# Binder variants against UniProt A7TQS6

The target is the protein with UniProt accession A7TQS6.

Target sequence: MNEDGSVCNKILIAFQDNDQIANLKESVLGEVFRLDKANTNHDENIIKGLTWSTKYYEVRYDLYVDTFDDFEEWCKDLISSEYDDLREVLSGIIVIDSYTMEKDKIDQNKLLGQLGSVLQDKFFVFMNTNKDISQDVIDELNDDNSMQLTSDSGNSVEIINYHNVSNLKLNQYNEKIGFERVREIIDTCEWSGGHRVQTVEAKADSTDVDLESVFNRLKEARLKYLEIEDEDEREQFALEISNEFAEFLQ

Starting binder: MSTEELLEELQRLWEEAYSLDDPEKFRELLERMLELAQEAMELAENTEDPELREEFREAMENLIYFIQRAIDAVDNGDLRRADRNLMQITLLMQEQENLF

Structure prediction before any mutation:
Amino acid sequence: MNEDGSVCNKILIAFQDNDQIANLKESVLGEVFRLDKANTNHDENIIKGLTWSTKYYEVRYDLYVDTFDDFEEWCKDLISSEYDDLREVLSGIIVIDSYTMEKDKIDQNKLLGQLGSVLQDKFFVFMNTNKDISQDVIDELNDDNSMQLTSDSGNSVEIINYHNVSNLKLNQYNEKIGFERVREIIDTCEWSGGHRVQTVEAKADSTDVDLESVFNRLKEARLKYLEIEDEDEREQFALEISNEFAEFLQ
Amino acid sequence: MSTEELLEELQRLWEEAYSLDDPEKFRELLERMLELAQEAMELAENTEDPELREEFREAMENLIYFIQRAIDAVDNGDLRRADRNLMQITLLMQEQENLF
């Protein structure tokens, strides 16, 4: 086996087992991964041979679907050395559970930080099902999590509300929220073995662009974006990156 | 049975186990896979190339470990843990395909 793309890309998605799990699976798998019940058995724990497509590339991946009762126990298992090989092959992790604002005996933020520290270049999303947590609170939590990151190579969790109680499309920083934000994170994650998507019109402007170079550029842009403290500079940088991708597509 | 034949049979059993939703049949397949992995590990000791021999031994040891854990999980009625171990088995089987 060779690390250079011998193993198919993989995403781990894990659902807390509760009375709503069937509805949550249908909604999340459908909205994020475009998997509806007519075409996919949502009770499978491994869904193989999926394709992630953007305007820029296509890549193949497998989806590992897990369930758990207790986040602390699940998180500690996943962090343990027993799962080192599994974590190494993941492009990222999505957890669906209720985020706790109360003084719990278990510090949920500490667990999220510990898991994030072993997922270095891999995305980490916590989809919060707790309706009582507003988008402004989510934004603050994500800012705090980013500031508490102690490793230059680590990724902080991004907490994303499953429910859109306020019926907003963007947060206070003009950033995508909800399922659209989850898809945006996956669009820009580190994949291996991607293939550039070419349209008839893009053919006239196309160059032989290495998709690995594009992925590396996206990774660098994300890291630089996270380092910018001034809100105005951060917004300008995001606009520049969006324009760069628009020019690349041409 | 040759090492190649054992690995092909392991692959076939994994593909069947991957799609099963019957815990009793799932358990039976895991036991058969365990037997084949143990035979493959014994045959791997006859591999002349020391680096290839060690690679096969480690691969089979890891596979045996997770198969045993999956069986234990089924026996304890913890099908979620069995499914989680199947994720590890799937990864190891995919890596094994690349050895050929």

All structures and outcomes are computed rather than measured, with each effect taken from a comparison of predicted interfaces.

## 1. Positions 84 and 95

Replacing R with H at position 84 and E with W at position 95 gives a poorer predicted binder than the starting baseline. Binder R84 originally forms a salt bridge with target D66 and a hydrogen bond to the target's T67 backbone, while binder E95 only grazes target V7. The mutant cannot be placed reliably, and neither replacement can be singled out.

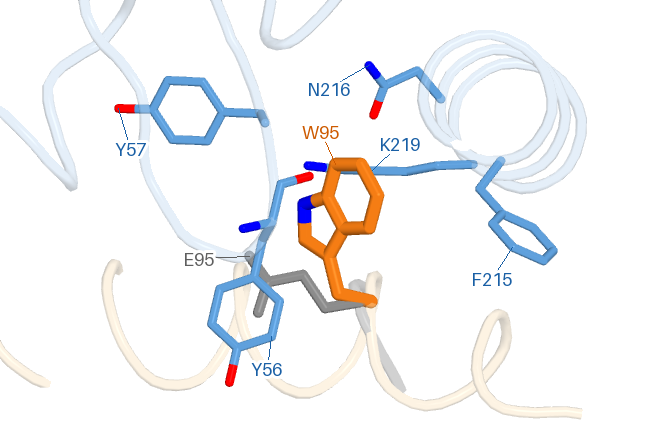
E to W at position 95, with the old binder overlaid on the new pose: old side chain gray, new one orange, and target residues, including Y56, Y57 and F215, blue. Here and below, any dashes link polar atoms that lie close in one sampled model; the text counts only contacts that most of the models share.

## 2. Positions 95 and 98

With E to L at position 95 and N to W at position 98, the predicted effect is negative. The original residues only brush target V7 and S6, respectively, and the mutant's placement is uncertain, so the contacts leave the decline unexplained.

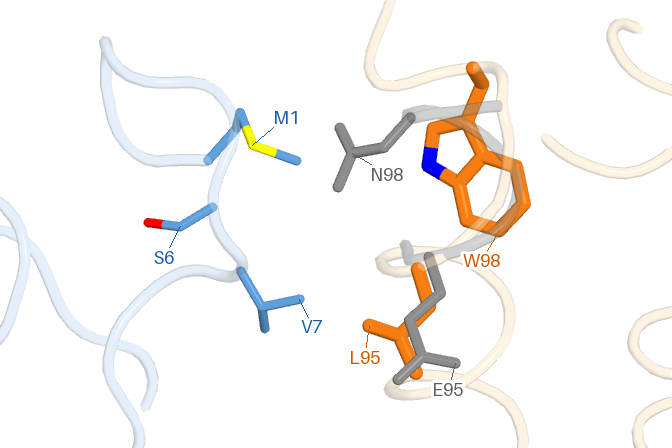
E to L at position 95 and N to W at position 98, with target M1, S6 and V7.

## 3. Positions 84 and 99

The mutant with R to K at position 84 and L to M at position 99 is inferior by the score. No dependable binding mode emerges. Lysine keeps the charge but may not reproduce arginine's bonds to both target D66 and T67. Binder L99 has no stable target contact, although its replacement could also contribute.

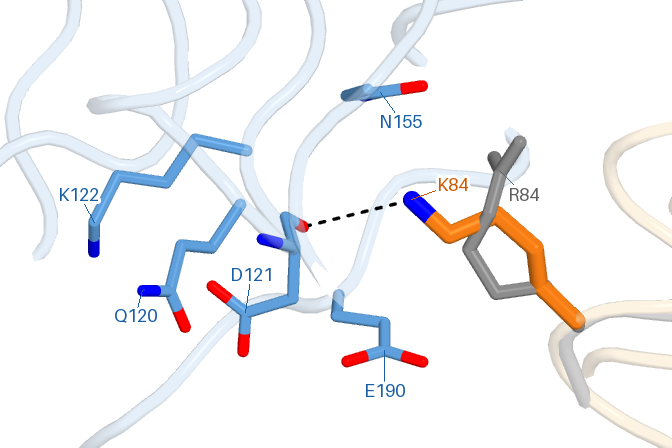
R to K at position 84, with the old binder overlaid on the new pose near target Q120, D121 and K122.

## 4. Positions 90 and 95

Predicted affinity is higher with T to H at position 90 and E to I at position 95, and this mutant becomes the baseline. Binder T90 rests against target I46, whereas H90 also reaches target K48 and Y64, hydrogen bonding to the latter. Position 95 still only skims target V7. The larger, polar ring plausibly explains the gain, but the binder also shifts and neither replacement is tested alone.

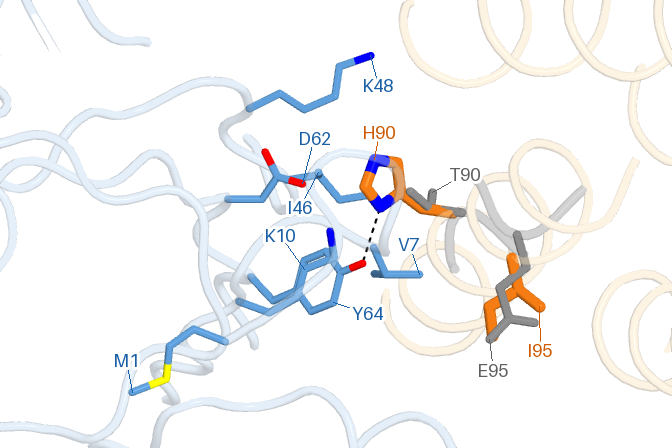
T to H at position 90 and E to I at position 95, with target V7, I46, K48 and Y64.

## 5. Positions 86 and 94

Combining L to N at position 86 with Q to V at position 94 leaves predicted affinity about level, so the baseline stays. Valine cannot keep binder Q94's hydrogen bonds to target K10 and D62, but binder N86 gains one to target N45. This and new contacts elsewhere may offset the loss.

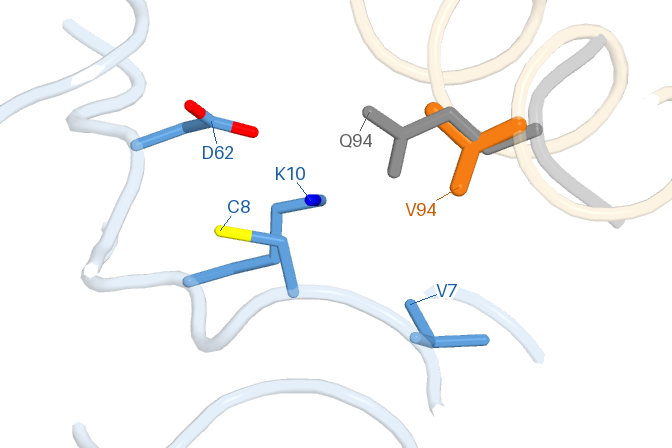
Q to V at position 94, with target V7, K10 and D62.

## 6. Position 18

Y to D at position 18 has a neutral predicted effect and is not retained. In the binder's first helix, Y18 lies against target I46 and hydrogen bonds to its backbone. Aspartate instead pairs with target K48, while binder R81 loses its salt bridge to target D77, in what appears to be an even trade.

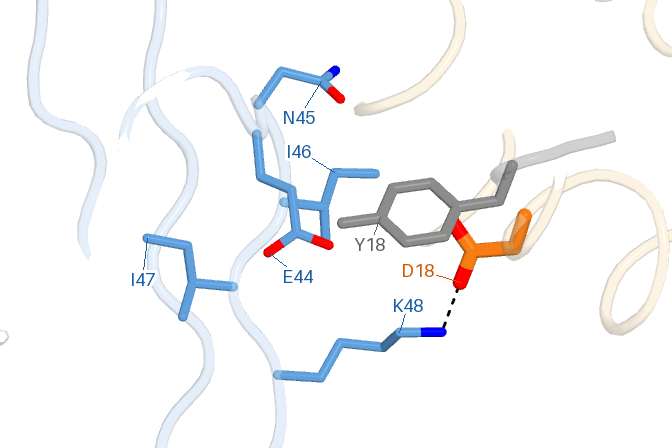
Y to D at position 18, with target I46 and K48.

## 7. Position 87

M to N at position 87 yields a far poorer predicted binder. From the binder's fourth helix, M87 lies across target strand residues Y64, V65 and D66. With asparagine, the binder has no reliable placement, suggesting that a short, polar side chain cannot substitute for methionine's flexible, nonpolar packing.

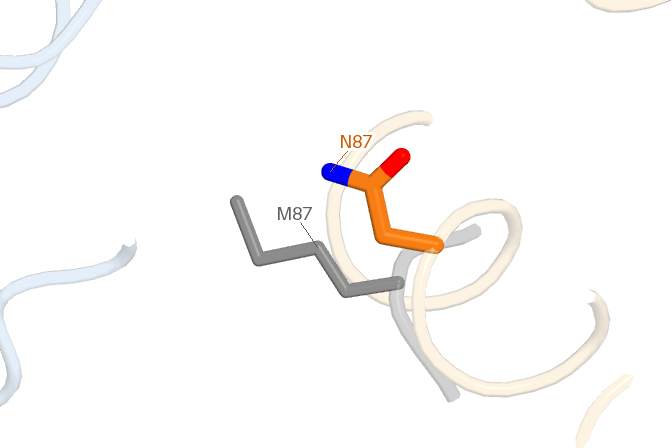
M to N at position 87, with the old binder overlaid on the new pose and no target residue near enough to draw.

## 8. Positions 88 and 94

With Q to W at position 88 and Q to E at position 94, the mutant is far superior by the score and becomes the baseline. Binder Q88 contacts target Y83 and hydrogen bonds to the target's E82 backbone. Tryptophan gives up that bond but covers a hydrophobic patch of target L12, L78, Y83 and L86.

At position 94, hydrogen bonds to target K10 and D62 give way to salt bridges with target K10 and K48 and packing against target V7, although D62 now presents a like charge nearby. Both nonpolar burial and charge pairing plausibly help, but their shares cannot be separated.

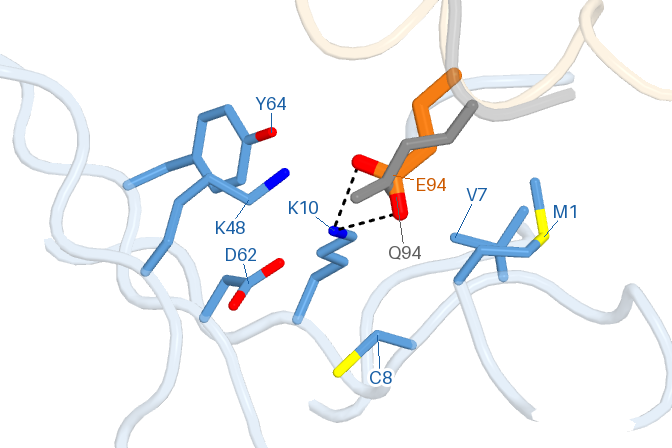
Q to E at position 94, with target V7, K10, K48 and D62.

## 9. Position 81

R to H at position 81 is about equal by the score and is not kept. Binder R81 forms a salt bridge with target E73, which histidine scarcely reaches, so that pairing seems to add little.

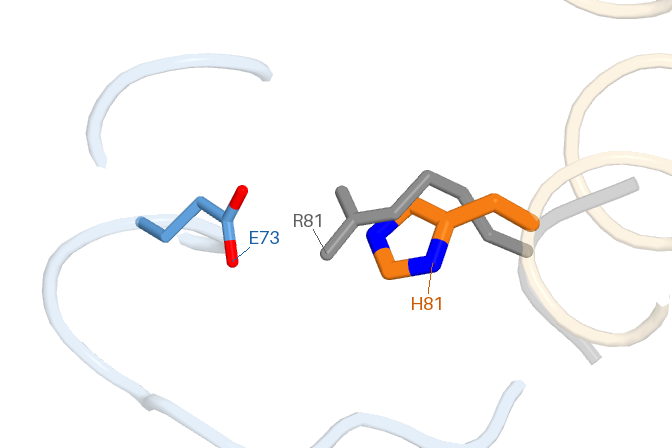
R to H at position 81, with target E73.

## 10. Position 84

After R to N at position 84, predicted affinity is essentially unchanged, and the baseline stands. Asparagine exchanges the salt bridge to target D66 for a hydrogen bond and keeps the bond to the target's T67 backbone. These polar links may matter more than charge, although the histidine and lysine mutants are imperfect comparisons, having a different baseline and a second replacement each.

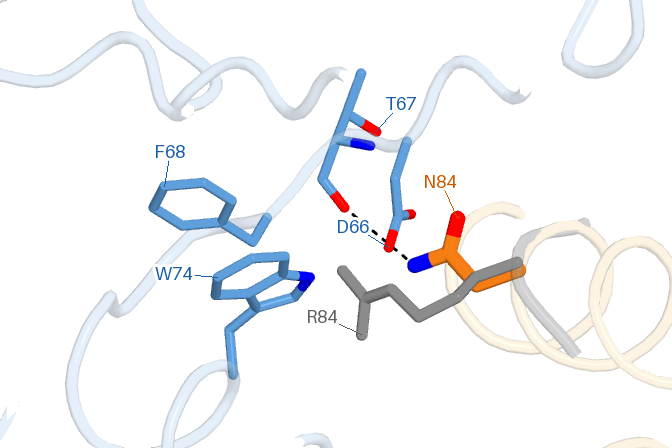
R to N at position 84, with target D66 and T67.

## 11. Positions 88 and 96

The predicted effect of W to F at position 88 with Q to F at position 96 is slightly negative. Binder F88 still meets target Y83 and L86 but no longer reaches L12 or L78. Neither residue at position 96 engages the target consistently, making the smaller ring at 88 the likelier cause.

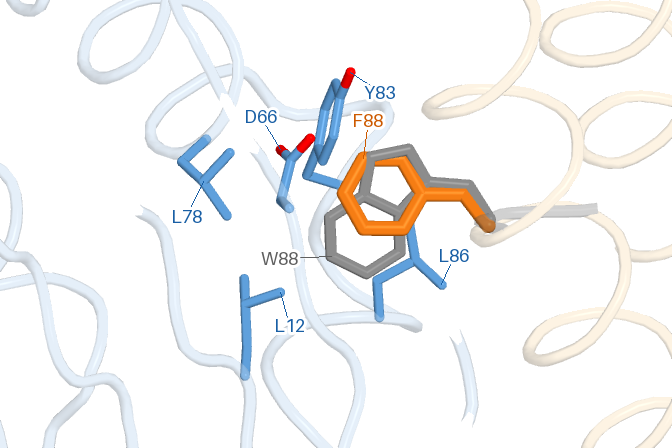
W to F at position 88, with target L12, L78, Y83 and L86.

## 12. Positions 83 and 96

Together, D to K at position 83 and Q to Y at position 96 give a slightly better predicted binder, which becomes the baseline. Position 83 remains in marginal contact with target N45. Unlike the glutamine, binder Y96 leans against target D85 and hydrogen bonds to it. This may explain the gain, though the charge reversal could contribute.

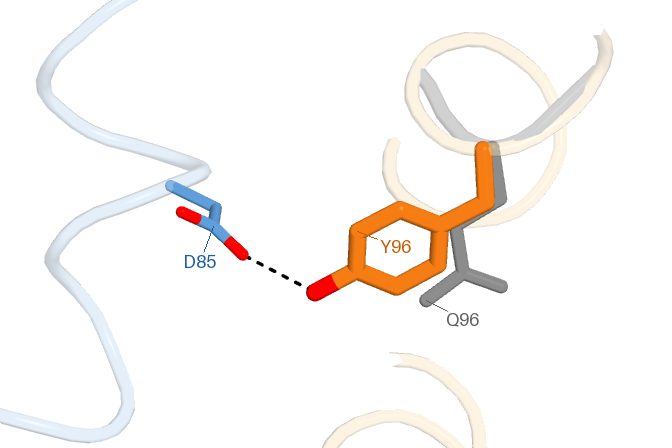
Q to Y at position 96, with target D85.

## 13. Positions 80 and 95

R to H at position 80 with I to V at position 95 makes little difference by the score, and neither is carried forward. Binder H80 loses arginine's salt bridges to target D17 and D69 but hydrogen bonds to target T67, perhaps compensating. The smaller binder V95 keeps contact with target V89 but not L86.

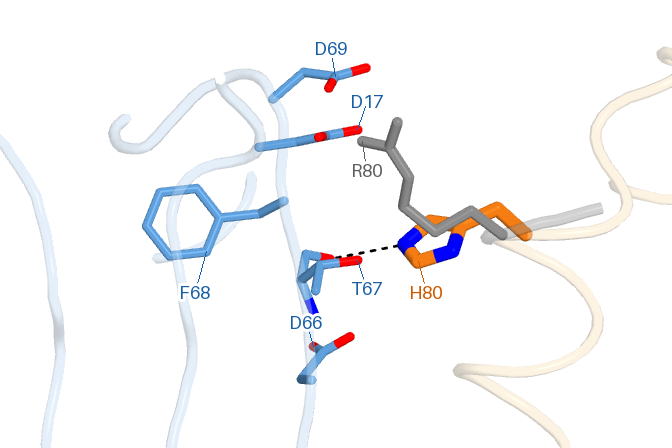
R to H at position 80, with target D17, T67 and D69.

## 14. Positions 81 and 88

Predicted affinity is lower with R to H at position 81 and W to Y at position 88. Binder H81 loses the salt bridge to target E73, but that replacement alone is neutral on the preceding baseline, which points to position 88. Tyrosine gains a hydrogen bond to target D66 yet loses target L12, suggesting that nonpolar coverage matters more here.

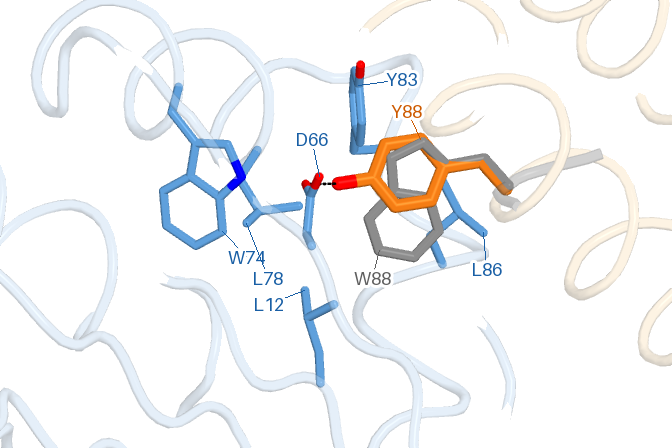
W to Y at position 88, with target L12, D66, Y83 and L86.

## Final design and target preferences

Mutant 12 is the best overall and a far better predicted binder than the start. It carries the new residues K83, W88, H90, E94, I95 and Y96.

Final binder: MSTEELLEELQRLWEEAYSLDDPEKFRELLERMLELAQEAMELAENTEDPELREEFREAMENLIYFIQRAIDAVDNGDLRRAKRNLMWIHLLMEIYENLF

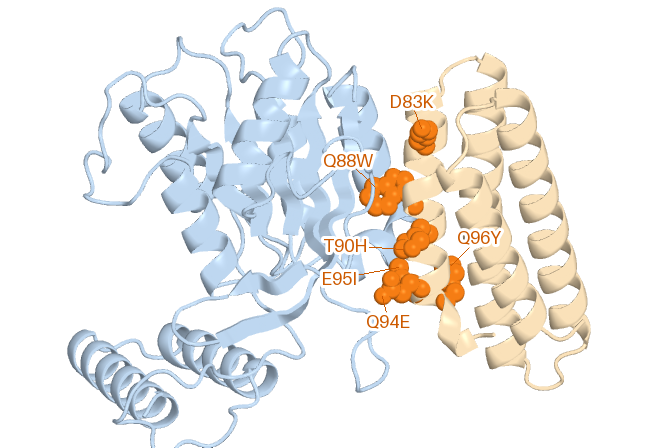
The final complex, with the target pale blue, the binder pale orange and side chains that differ from the start as orange spheres.

The predictions favor an interface carried by the binder's fourth helix. At its nonpolar center, methionine at 87 covers target Y64 and D66, and tryptophan at 88 spans target L12, Y83 and L86. Around these, they favor a hydrogen-bonding ring at 90 for target Y64, an acidic side chain at 94 for target K10 and K48, and, more weakly, tyrosine at 96 for target D85. The preferences at 88, 90, 94 and 96 all rest on paired replacements.

Position 84 appears to need a polar side chain that bonds to both target D66 and the T67 backbone, as arginine and asparagine do. Binder positions 18, 80 and 81 tolerate the alternatives tried. The predictions argue most strongly against a short, polar residue at 87, and more tentatively against smaller rings at 88.